User: Here are a target, the sensor histidine kinase LiaS from Roseimaritima (possibly just one domain), and an 85-residue minibinder. How does the design sit?

Target: MLERQQQHFSHELHDVLMPLLFAARMQAERLRDSSVDESLRDELTTLAGYLGEASTEARRLIVETHPPELQHTTWHAALQHYVERGLPAHDVPIEFHLAKATASVPDDVATALYRIAQEAIRNALRHAQPQHLRVIAQGGPPDAVSLRIEDDGCGFSTRDVDSNRFGLRNIQARSQAAGGTARIDSTPGQGTTIEVTI

Starting design: SKKMERALSNLLKMIFRILAMFISILARLPKLDEELAKFLQEFIKWLQRFVKNVKQLSPEIKEEHNKELEKLEKELEEVVRKAYQ

In silico complex, binder last:
Amino acid sequence: MLERQQQHFSHELHDVLMPLLFAARMQAERLRDSSVDESLRDELTTLAGYLGEASTEARRLIVETHPPELQHTTWHAALQHYVERGLPAHDVPIEFHLAKATASVPDDVATALYRIAQEAIRNALRHAQPQHLRVIAQGGPPDAVSLRIEDDGCGFSTRDVDSNRFGLRNIQARSQAAGGTARIDSTPGQGTTIEVTI
Amino acid sequence: SKKMERALSNLLKMIFRILAMFISILARLPKLDEELAKFLQEFIKWLQRFVKNVKQLSPEIKEEHNKELEKLEKELEEVVRKAYQ
């Protein structure tokens, strides 16, 4: 249903758009190699740069909408890999305290937990300027899974509508869709804690 | 989601700018590059189908992008037509 629509979208980006962008780069290089016009060669170099930017943005969308990494690994391992290789450069320590029982959950729960954690970590790094992040998962089948993401960054007031929209609606929506709930505690100057129980 | 819609719309706008630059270059070549022309026609055709079918864009954003794609398609057709005059 929703996951099939996201898989189709991700497959269109990966299997069709990325090859088209690559082929476009090959066309630009072919024209550049055959051109004696310096102005045209410069323009084609600029165009290749824009193609690189578009390819980078397309890959980012593919990663965000279709987590192929969950097909053959736990969401624990996928999340740790995401932190190691999938984030923009950062120097913020991220601690993981993931109970083993939370690794083996139904596919829809794993997808929700993985995406919620990714969004929460990105929000903290993008907006909070934290010195430290902690990711905690507790419980596990047959009990509910508790996922908590804590940062020691700037925090925000829950009364500030613009501040409260740093992807928090997505986190709440994903939690509810997976049959769970989300709670967000934040105070200016005291950081943010996001807790999801599914 | 609105974040996904914005990101996808921004990517499409980047691609539309790239296509416009290719069409401008095609128009300035001494002789029509038929390989590039065919490639651009296929790329625009795929984009039209993609925008039509994608669920991540609202109808309002789809209409905006469809109009831009129609403009690009017309510009490309004009370049090709003039090359054969």

Model: Its first two helices lie against a helical, largely hydrophobic face of the target. Binder L11, I18, F22 and I25 line the first, and F39, F43, W46 and F50 the second, with salt bridges to target R30 and E43. All structures and changes in binding here come from computation, not measurement. Each mutant is compared with the template, the best design so far.

User: Binder L11, in the first helix, rests on target A54, A58 and L61. Is L11V something I'd regret ordering?

Model: Probably; predicted binding gets worse. Valine keeps target A58 and L61 but trades A54 for E57. The shorter side chain likely fills the space over the alanines less well.

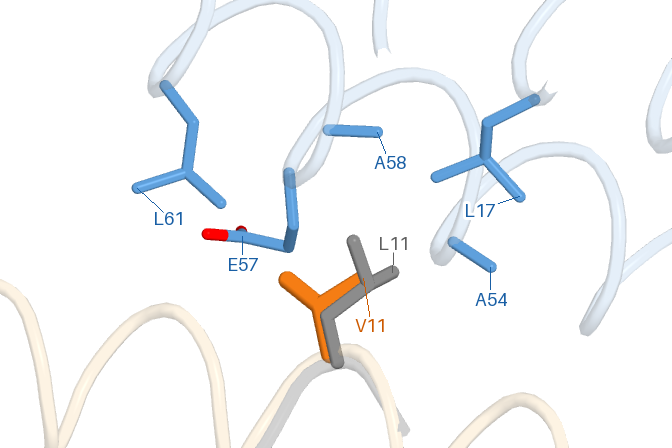
L11V beside target A54, E57, A58 and L61, with the old side chain gray, the new one orange and the target blue. Here and below, any dashes link polar atoms that lie close in one sampled model; the text counts only contacts that most of the models share.

User: Take L11W with F43Y, where binder F43 in the second helix covers target L17 and L20. I'm worried the pair might wreck binding. Should I be?

Model: Yes, binding is predicted to worsen. Tryptophan reaches more of the target and hydrogen-bonds to its A54 backbone, but tyrosine loses target L17, and binder W46 loses its hydrogen bond to target E12. The added bulk may disturb neighboring packing, though neither edit is isolated.

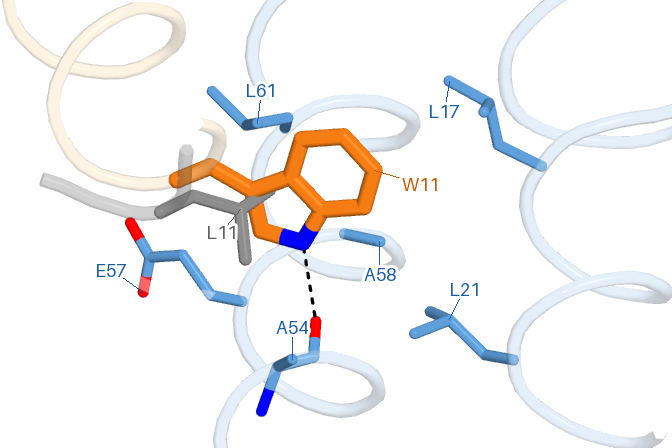
L11W among target L17, L21, A54, E57, A58 and L61.

User: Binder Q41 and N66, in the second and third helices, make no lasting target contact. Could Q41R with N66Q weaken the interaction?

Model: Unlikely; the prediction is that they strengthen it, and both enter the template. Neither new residue steadily touches the target. Binder F39 gains target L20 while binder I25 loses target E43, which hardly explains the gain. Better helix stability is one possibility.

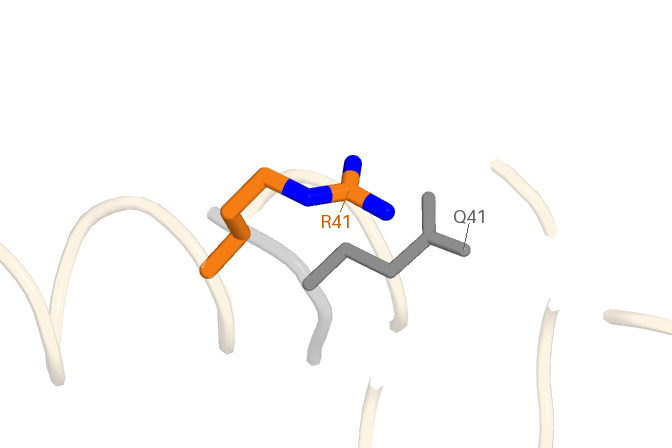
Q41R, with no target residue near enough to draw.

User: Binder E35, in the second helix, hydrogen-bonds to target Q27 and forms a salt bridge with R30. Binder V54, in a loop, touches target F9. Give me a call on E35Q with V54Y: keep, cut, or indifferent?

Model: Cut; predicted binding falls sharply. Glutamine still touches target R30 but loses both polar links, tyrosine stays on target F9, and the binder shifts. The missing charge is a plausible cause, but tyrosine may contribute.

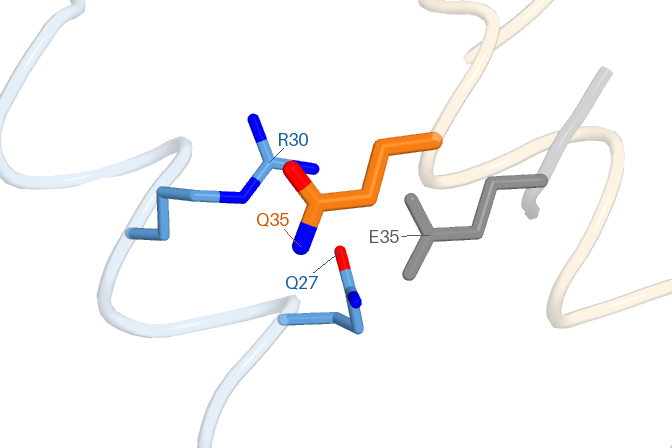
E35Q next to target Q27 and R30.

User: Next to E35, binder L36 also leans on target Q27. Would I regret ordering E35R with L36Y?

Model: Probably; modelled binding is far worse. The binder docks differently, with arginine near the like-charged target R60 and tyrosine hydrogen-bonded to target E64. Repulsion from target R30 could disfavor the original placement, as could the larger ring.

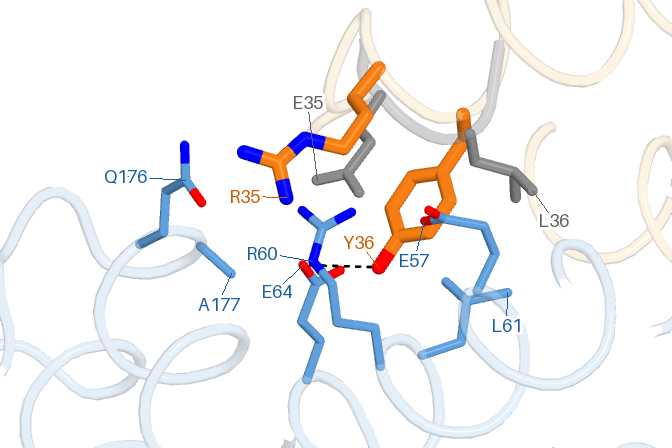
E35R and L36Y, binders overlaid, with target E57, R60, L61 and E64.

User: Back to binder V54, which sits on target F9. Should I worry about V54K alone?

Model: Yes, binding is predicted to be much worse. No reliable placement emerges, so there are no new contacts to read. A flexible, charged lysine may be a poor substitute for compact valine against that ring.

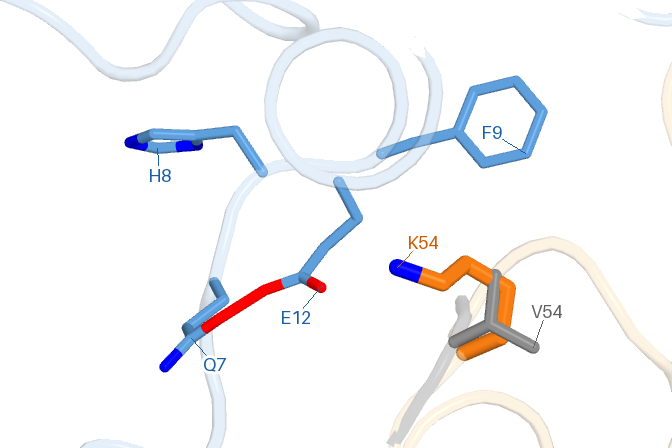
V54K, overlaid on the template, near target Q7, H8, F9 and E12.

User: Could E35D, at the binder's link to target Q27 and R30, weaken the interaction?

Model: Yes, the model suggests it does. Aspartate keeps the charge but only grazes those residues. Being one carbon shorter, it probably cannot reach them properly.

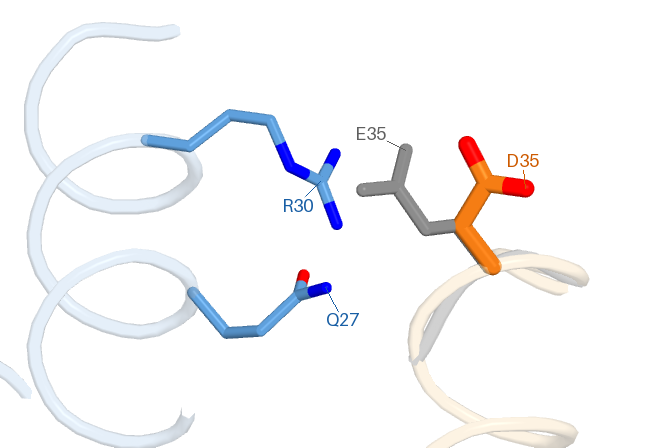
E35D with target Q27 and R30.

User: Binder W46, in the second helix, covers target V16, L17 and L20 and hydrogen-bonds to E12. What's your call on W46F?

Model: Cut; computed binding drops steeply. The binder adopts another arrangement, putting phenylalanine on target T46, L47 and Y50. Losing both the broad indole surface and its hydrogen-bond donor likely undermines the original fit.

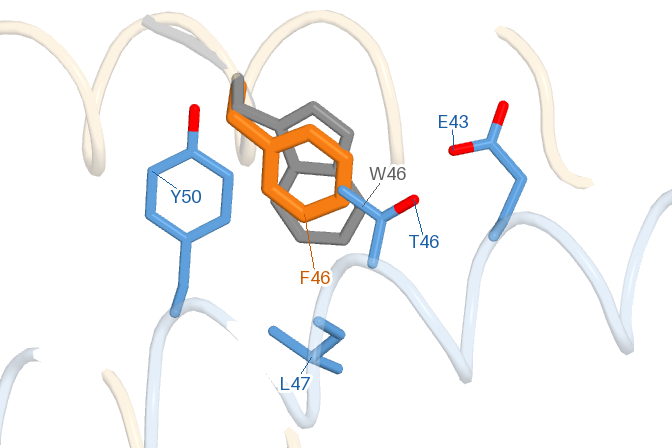
W46F, binders overlaid, with target E43, T46, L47 and Y50.

User: In the same helix, binder F39 lies over target L20, A23, A24 and Q27. Is F39H an order I'd regret?

Model: Probably; predicted binding is much poorer. The binder relocates, and histidine hydrogen-bonds to target E57. A smaller, polar ring seems ill suited to the original leucine and alanine patch.

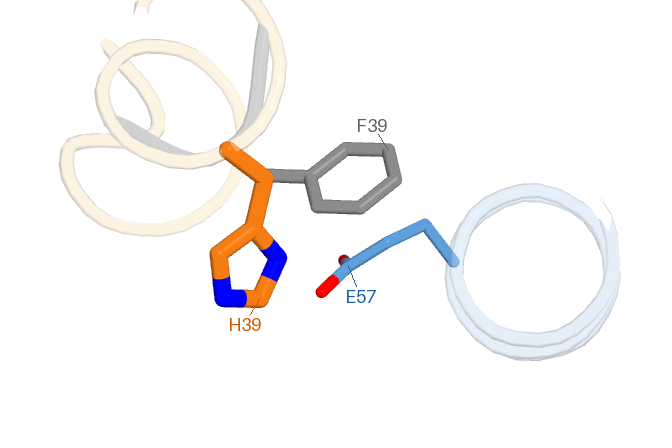
F39H, binders overlaid, beside target E57.

User: In the first helix, binder I18 meets target L47, Y50 and L51, and binder I25 meets target L40 and L44. Should I be nervous about I18E with I25A?

Model: Yes, binding is expected to worsen greatly. Glutamate keeps the same neighbors, placing a charge among hydrophobic side chains, while alanine scarcely reaches its leucines. Either could be costly, and a new hydrogen bond from binder R28 to target S39 apparently doesn't compensate.

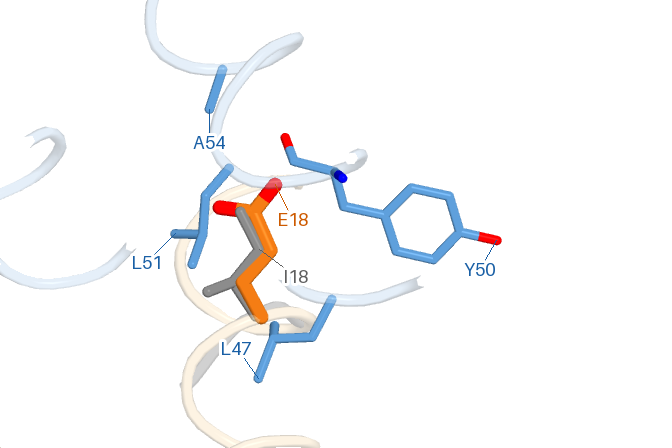
I18E against target L47, Y50, L51 and A54.

User: Might E35Y weaken things, given that binder E35 holds target Q27 and R30?

Model: Yes, by a lot in the prediction. The binder shifts, tyrosine lands on target E57, and binder M14 loses target E53 and A54. Across the edits at this position, the likely requirement is negative charge together with glutamate's length.

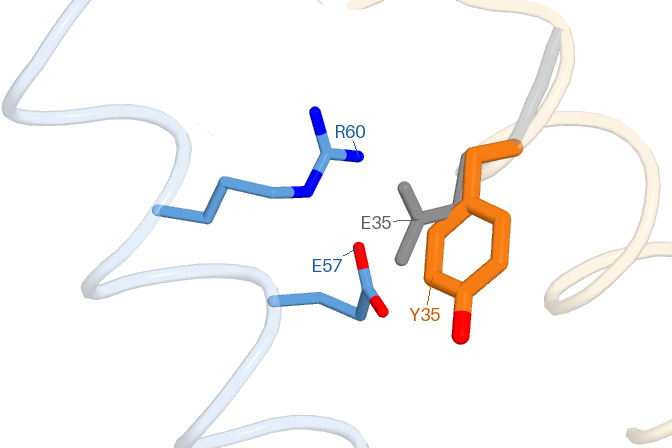
E35Y, binders overlaid, near target E57 and R60.

User: Binder F50, late in the second helix, nestles against target F9, E12 and L13. F50W: keep, cut, or indifferent?

Model: Cut; modelled binding is far weaker. The binder settles differently, with tryptophan on target L44 and L47 and hydrogen-bonded to E43. The original site may be too tight for the larger ring.

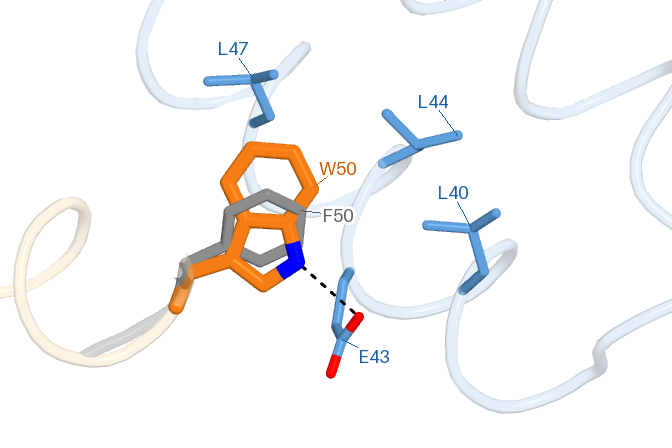
F50W, binders overlaid, with target L40, E43, L44 and L47.

User: Binder N53, at the end of that helix, has no steady contact with the target. Would I regret N53D?

Model: No, it improves predicted binding and joins Q41R and N66Q in the template. Aspartate makes no steady target contact either, so the contacts don't explain the gain.

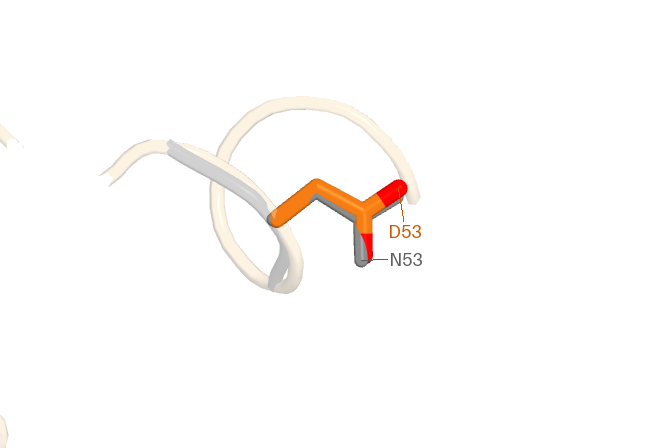
N53D, binders overlaid, with no target residue close enough to show.

User: Binder L36 rests on target Q27. Should I worry about L36Y by itself?

Model: Yes, binding is predicted to suffer badly, and the model finds no convincing way to seat the binder. Tyrosine may be too bulky here. It could also have contributed to the earlier loss alongside E35R.

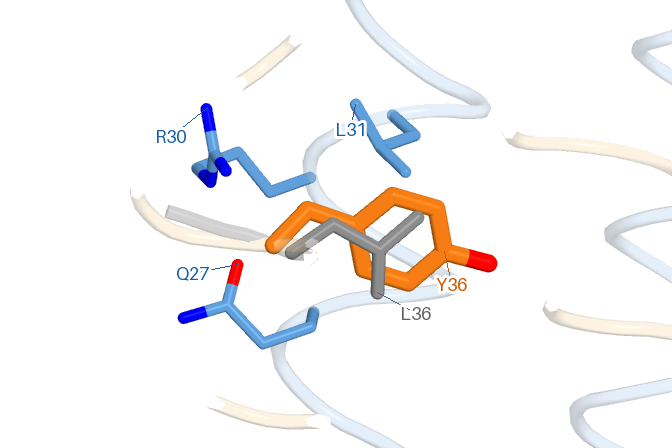
L36Y near target Q27, R30 and L31.

User: In the current template, binder I25 touches target L40, E43 and L44. Could I25F weaken the interaction?

Model: Yes, the predicted weakening is large. The binder docks another way, with phenylalanine among target F9, E12, L13, L17 and L61. Since alanine barely reaches the original site, a mid-sized side chain probably fits it best.

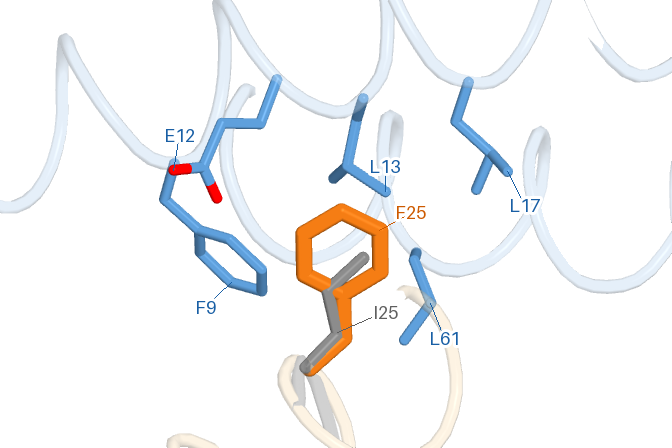
I25F, binders overlaid, with target F9, E12, L13, L17 and L61.

User: Which design comes out best overall?

Model: The one carrying Q41R, N53D and N66Q. It has a confidently modelled interface and is predicted to bind far better than the start, although none of those residues steadily contacts the target.

Final design: SKKMERALSNLLKMIFRILAMFISILARLPKLDEELAKFLREFIKWLQRFVKDVKQLSPEIKEEHQKELEKLEKELEEVVRKAYQ

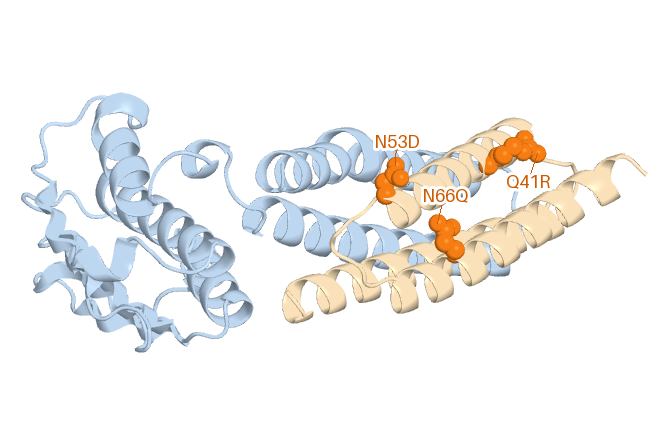
The final complex, with the target pale blue, the binder pale orange and the changed side chains as orange spheres.

User: So what does this target want from a binder?

Model: The predictions favor closely fitted hydrophobic side chains on two helices. On the binder's first, that means L11 over target A54 and A58, I18 against target L47 and L51, and I25 against target L40 and L44, though I18 is only changed in a pair. Binder F22 also packs widely but is untested.

On the second, they favor phenylalanine at 39 and 50 and tryptophan at 46, which both packs and hydrogen-bonds to target E12. Binder E35 supplies the charge and reach for target Q27 and R30, while compact L36 and V54 suit target Q27 and F9 respectively.

They disfavor shrinking or enlarging these fitted residues, putting polar groups on hydrophobic patches, and replacing E35. The predicted gains come from polar positions outside the direct contacts, with the interface side chains kept as they are.